User: The target is an ABM domain-containing protein: MSNIVELASFYLKKEVSLPDFFQVSDKFNSEFLSVQKGYISRKLLVNGEKWLDLVIWETMEDAQNAVKEFYNSKPALEYASFMLENEGDLLHFSVQKSY

The starting binder is a nanobody, numbered sequentially along its chain: QVQLQESGGGLVQAGGSLRLSCAASGSYVLLYRNDWDRQAPGKQRELVATIRYDGSTNYADSVKGRFTISRDNAKNTVYLQMNSLKPEDTAVYYCNARGLFRTEDGSEYWGQGTQVTVSS

Folding the sequences together gives this model.
Amino acid sequence: MSNIVELASFYLKKEVSLPDFFQVSDKFNSEFLSVQKGYISRKLLVNGEKWLDLVIWETMEDAQNAVKEFYNSKPALEYASFMLENEGDLLHFSVQKSY
Amino acid sequence: QVQLQESGGGLVQAGGSLRLSCAASGSYVLLYRNDWDRQAPGKQRELVATIRYDGSTNYADSVKGRFTISRDNAKNTVYLQMNSLKPEDTAVYYCNARGLFRTEDGSEYWGQGTQVTVSS
Repeated sequence: MSNIVELASFYLKKEVSLPDFFQVSDKFNSEFLSVQKGYISRKLLVNGEKWLDLVIWETMEDAQNAVKEFYNSKPALEYASFMLENEGDLLHFSVQKSY
Repeated sequence: QVQLQESGGGLVQAGGSLRLSCAASGSYVLLYRNDWDRQAPGKQRELVATIRYDGSTNYADSVKGRFTISRDNAKNTVYLQMNSLKPEDTAVYYCNARGLFRTEDGSEYWGQGTQVTVSS
């Protein structure tokens, strides 16, 4: 019923090349996210050094299943390898109203 | 909810071997990083072994060459193979799981521990 907003914040490891990061991000999107059940859309955002994946899912179950599959996906783990561990949050919100 | 349960501890003679298991149950398990720690009586908890999502491992100097950490993602289980055990390895062994991100359930999970006693 309600769509789910997933907010995954993170920081990149030192000396990460942005072109390399965008390549693994593109691969993560095409090979993992876009084929997950209930995936709707994604925006990859940055403010200063803080990055944010904003992903829209059809249901909470779909979002939660994708989190489980993330750790079994080579392109997802390659994407994650660019991030500082345990420095960000993964949060899920149900949309209550849209304006 | 995620729960970690250690098993495989017990009493063993010096020079012997034990294999500890840490099974996750409940919901999905955060497989980004798993540790084994130990705590001997009257001592602080110390990191023994780490395995990360990419299979890379790290060991405390006191166990290097004798202990091996491994993980079976299909079974959501982490192992610690302990060979050539010494009396100074006597401790309660704890498993740990950490995710890449902090979540509503937290960022880190610990088991209850399993006792390993090595007699001379």

Advisor: The structures and binding changes are all computed predictions, not measurements.

User: The first design combines L30Q in CDR1 with G99N in CDR3. Leu30 rests against target Tyr71, while Gly99 grazes target Tyr71 and Asn86. Tag the prediction against the starting template: better, worse or tie.

Advisor: Worse. The binder cannot be placed reliably on the target, so there are no new contacts to interpret, and neither substitution can be singled out.

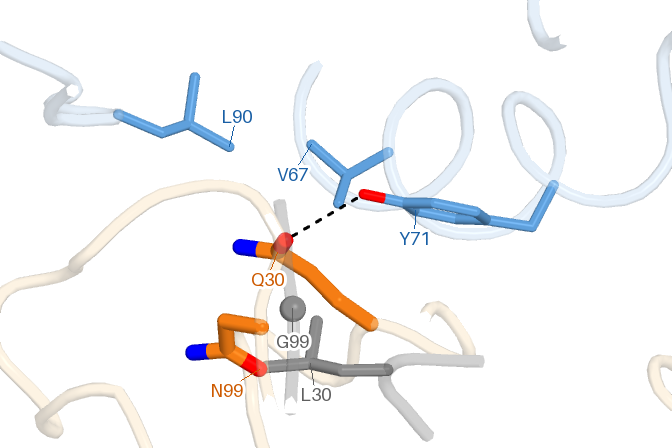
L30Q and G99N near target Val67, Tyr71 and Leu90, with old side chains gray, new ones orange and target residues blue. Each close-up shows one of several predicted models, with close polar atoms joined by dashes; the text goes by what most predictions agree on, which may be fewer bonds.

User: Take L30Q alone, replacing the leucine against target Tyr71. Is predicted binding tighter, looser or the same?

Advisor: Looser. Gln30 only brushes target Tyr71 and Asn72, and several other contacts rearrange. A polar amide probably suits this helical surface less well than a hydrophobic leucine.

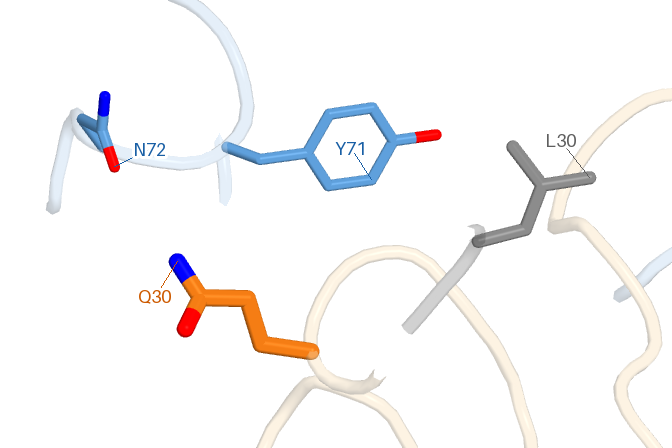
L30Q near target Tyr71 and Asn72, with the old binder overlaid on the new pose.

User: Next come L31I in CDR1 and E104P in CDR3. Leu31 skims target Tyr71; Glu104 lies against target Leu91 and hydrogen-bonds to the target's His92 backbone. True or false: predicted binding falls below the template's.

Advisor: False; it is predicted to bind better, and this design becomes the template. Ile31 makes a backbone hydrogen bond to target Tyr71, and Pro104 keeps the Leu91 contact. Binder Leu30 now meets target Val67 and Phe70, and framework Asn73 reaches Tyr71, though binder Tyr53 and Leu100 lose some packing. Proline may stiffen CDR3 and isoleucine may reseat CDR1, but their contributions cannot be separated.

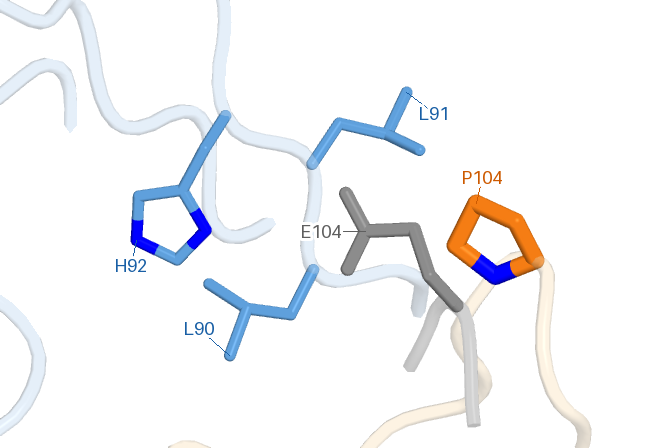
E104P beside target Leu90, Leu91 and His92.

User: On this template, L30Q replaces a leucine touching target Val67 and Phe70. Is this version expected to be the better binder?

Advisor: No, it is predicted to be far poorer. Gln30 touches target Val67 and Tyr71 and hydrogen-bonds to the latter, but leaves Phe70, while binder Asn73 loses Tyr71. The new bond apparently cannot replace the hydrophobic packing.

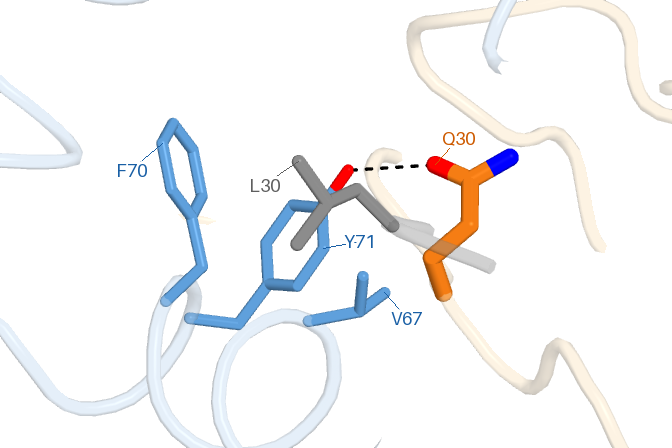
L30Q among target Val67, Phe70 and Tyr71.

User: Y28T and V29S both alter CDR1, where Tyr28 leans on target Gln64 and Val29 grazes target Val67 and Tyr71. Is the prediction better, worse or a tie?

Advisor: Worse. Thr28 only skims target Val67 and Lys68, and Ser29 just reaches Tyr71. Binder Ile31 and Phe101 gain packing, which may not offset losing the large tyrosine ring, though this pair alone cannot show which substitution matters.

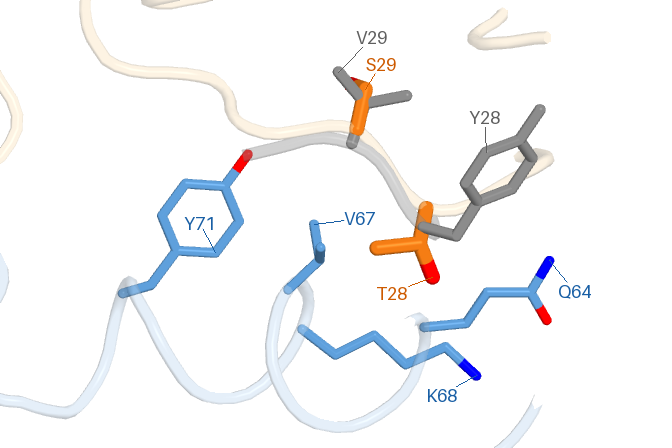
Y28T and V29S near target Gln64, Val67, Lys68 and Tyr71, with the old binder overlaid on the new pose.

User: L30S puts serine where leucine meets target Val67 and Phe70. Give a verdict on modelled binding: tighter, looser or the same?

Advisor: Much looser. Ser30 makes only glancing contact with target Val67, Phe70 and Tyr71, and binder Asn73 again leaves Tyr71. Serine is probably too small and polar to cover this hydrophobic patch.

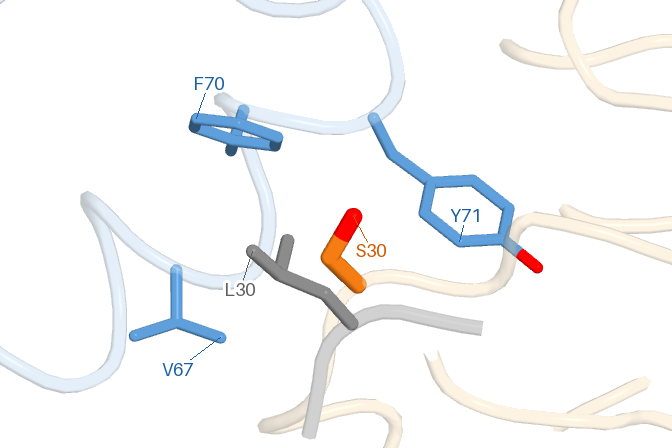
L30S beside target Val67, Phe70 and Tyr71.

User: Now Y28T comes with Y53T in CDR2. Tyr28 touches target Gln64, and Tyr53 lies against target Tyr71 and Leu77. True or false: this design is predicted to bind less well than the template.

Advisor: True, predicted binding weakens. Thr28 still touches Gln64 and binder Ile31 gains packing against Tyr71, but Thr53 has no lasting target contact. Threonine may lack the reach needed at position 53, although the effect could come from either substitution.

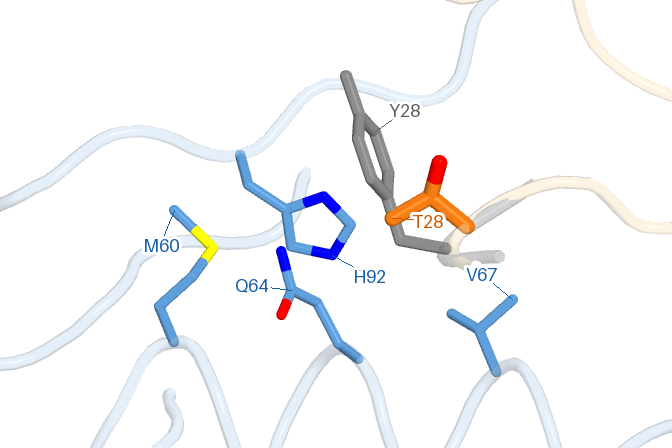
Y28T with target Met60, Gln64, Val67 and His92.

User: Consider L30R with F101L. Leu30 contacts target Val67 and Phe70, while CDR3's Phe101 nestles among target Ala8, Met83, Gly88, Asp89 and Leu90. Does the prediction make this a better binder than the template?

Advisor: No, a much poorer one. Arg30 keeps Phe70 and forms a salt bridge with target Glu6, but Leu101 misses Met83, and binder Arg102 loses target Glu87. A charge on the hydrophobic patch, a less well filled pocket, or both could be responsible.

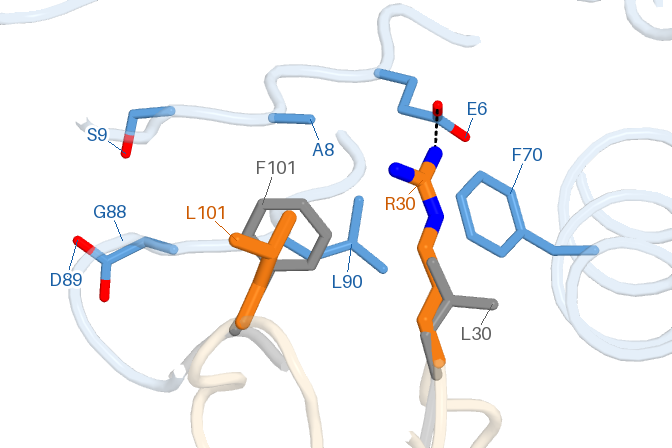
F101L and L30R with target Glu6, Ala8, Phe70, Gly88, Asp89 and Leu90.

User: V29S by itself replaces the valine that lightly touches target Val67 and Tyr71. Tag its prediction: better, worse or tie.

Advisor: About a tie, so the template stays. Ser29 makes the same faint contacts. This suggests that Y28T accounts for the decline when the two are paired.

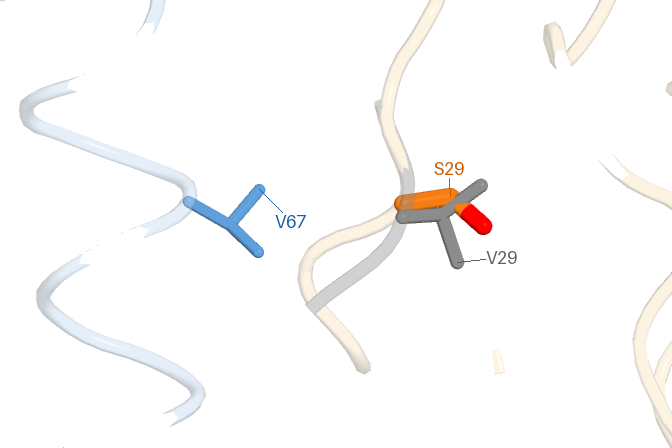
V29S beside target Val67.

User: S27V changes a CDR1 serine with no persistent target contact. Is computed binding tighter, looser or the same?

Advisor: Tighter, and S27V joins the template. Val27 has no persistent target contact either, so its own contacts do not explain the gain. Binder Leu30 adds packing against target Tyr71, which may reflect an indirect effect on the loop's shape.

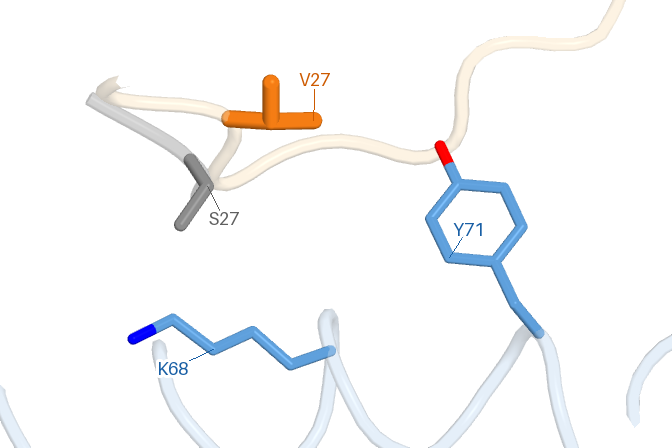
S27V with target Lys68 and Tyr71.

User: R102L changes CDR3's Arg102, which lies along target Glu87 to Asp89 and forms a salt bridge with Asp89. It also hydrogen-bonds to the target backbone at Asn86 and Glu87, and pairs its own backbone with target Gly88 and Leu90. True or false: predicted binding drops below the template's.

Advisor: True, and by a large margin. Leu102 keeps only the backbone pairing. Leucine has neither a charge nor side-chain hydrogen-bond donors, which probably leaves it ill suited to this acidic loop.

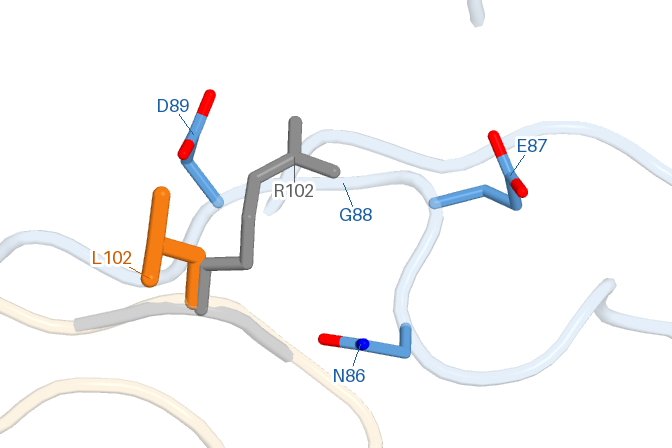
R102L beside target Asn86, Glu87, Gly88 and Asp89.

User: R102G removes that side chain from the same target loop altogether. Is this version predicted to bind better than the template?

Advisor: No, it is predicted to bind far less well, and no dependable bound arrangement emerges. Glycine gives up arginine's side-chain interactions and may also make CDR3 too flexible.

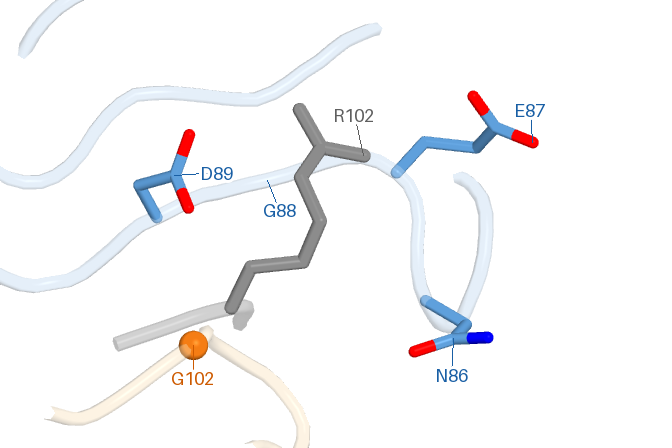
R102G with target Asn86, Glu87, Gly88 and Asp89.

User: I31K and Y32M change neighbours in CDR1. Ile31's backbone hydrogen-bonds to target Tyr71, and Tyr32 rests on target Glu85. Which tag fits the prediction: better, worse or tie?

Advisor: Far worse. Lys31 touches Tyr71 without the hydrogen bond, while Met32 still meets Glu85. Binder Tyr53 loses its bond to the target's Ser81 backbone, binder Tyr28 shifts from target Gln64 to Lys68, and binder Leu100 gains packing. The lost bonds may matter, but neither substitution is isolated.

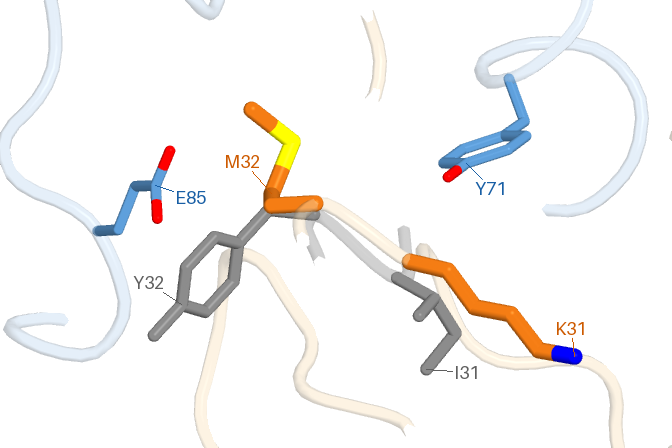
Y32M and I31K beside target Tyr71 and Glu85.

User: R52L in CDR2 comes with L100I in CDR3. Arg52 forms a salt bridge with target Glu85; Leu100 lies against that glutamate and pairs backbones with target Asn86. What is the verdict on predicted binding: tighter, looser or the same?

Advisor: Much looser. Leu52 makes no stable target contact, Ile100 retains only the backbone bond, and binder Leu30 loses target Tyr71. Both substituted positions let go of Glu85, a plausible cause, though their shares are unknown.

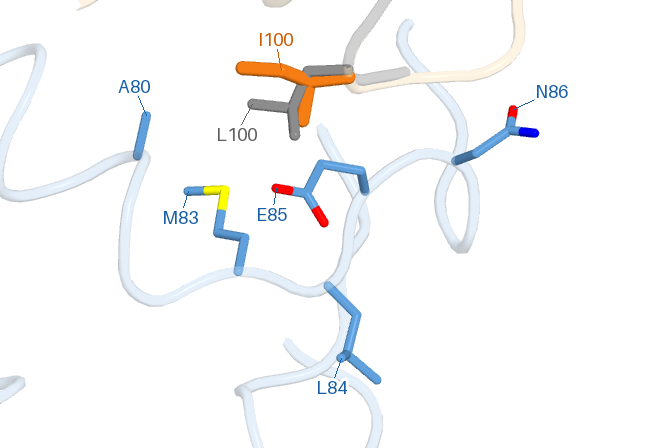
L100I among target Ala80, Met83, Leu84, Glu85 and Asn86.

User: Y32H is paired with T103S in CDR3. Tyr32 sits against target Glu85, and Thr103 grazes target Leu90. True or false: this design is expected to bind less well than the template.

Advisor: True, predicted binding is far weaker. His32 keeps Glu85 and adds a hydrogen bond to it, and binder Asn73 bonds to the target's Tyr71 backbone, but Ser103 has no lasting contact. Binder Phe101 loses target Met83, while binder Arg102 trades its bond to target Asn86 for packing and loses its packing against target Gly88. Either substitution might unsettle CDR3 enough to outweigh the new bonds.

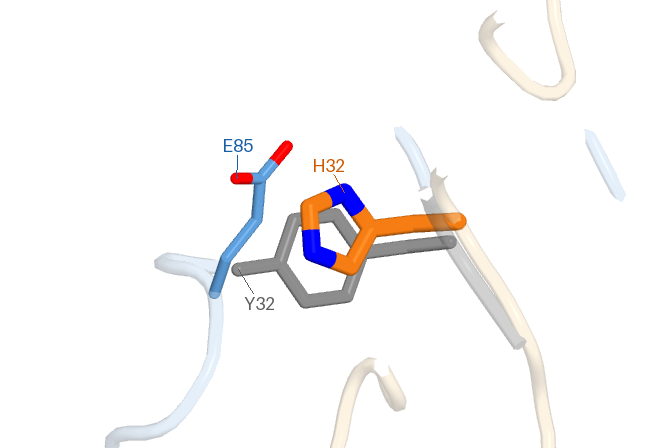
Y32H beside target Glu85.

User: R102N puts asparagine in place of the arginine that engages target Asn86 through Leu90. Is this predicted to be a better binder than the template?

Advisor: No, a poorer one. Asn102 preserves the backbone pairing and adds a hydrogen bond to the target's Gly88 backbone, but lacks the salt bridge to Asp89. Its polar amide may explain why the loss is milder than with leucine or glycine.

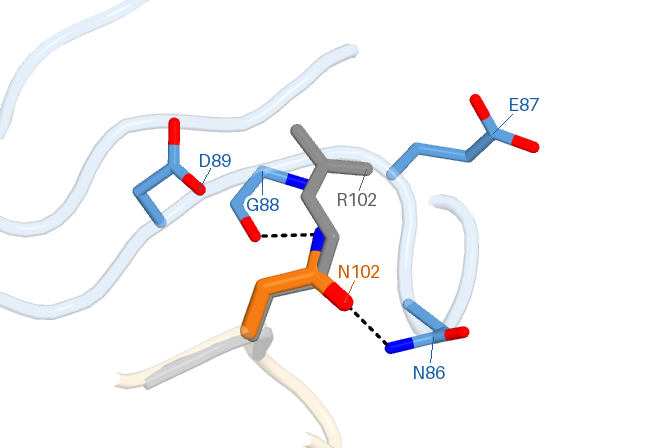
R102N near target Asn86, Glu87, Gly88 and Asp89.

User: Which design is best overall?

Advisor: The template carrying S27V, L31I and E104P is predicted to bind far better than the start, with moderate confidence in its modelled interface: QVQLQESGGGLVQAGGSLRLSCAASGVYVLIYRNDWDRQAPGKQRELVATIRYDGSTNYADSVKGRFTISRDNAKNTVYLQMNSLKPEDTAVYYCNARGLFRTPDGSEYWGQGTQVTVSS

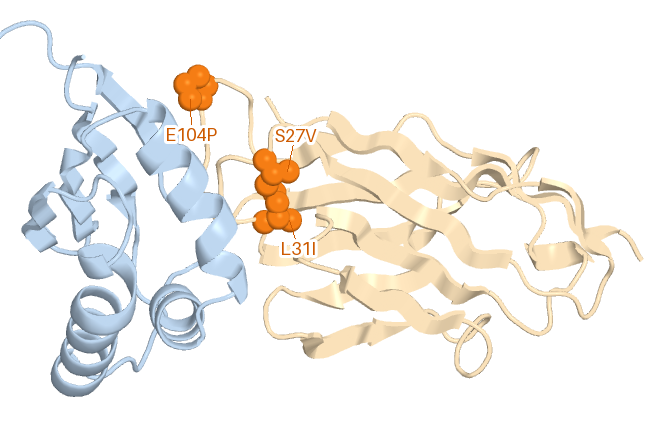
The final complex, with the target pale blue, the binder pale orange and side chains that differ from the start as orange spheres.

User: What does this target want from a binder?

Advisor: The predictions favor a CDR3 that pairs its backbone with target Asn86, Gly88 and Leu90. Binder Arg102 supplies charge and hydrogen bonds to that acidic stretch and outperforms every replacement tried. On the target's helix, they favor hydrophobic binder Leu30 against Phe70 and Tyr71. They also favor binder Val27, apparently indirectly, and Ile31 with Pro104 as a pair, while position 29 tolerates serine.

Paired substitutions give less direct support for keeping the binder's aromatic Tyr28, Tyr53 and Phe101, along with its Tyr32, Arg52 and Leu100 around target Glu85.

The predictions argue against polar residues at binder position 30, uncharged ones at 102, and trading established packing for a new hydrogen bond or salt bridge.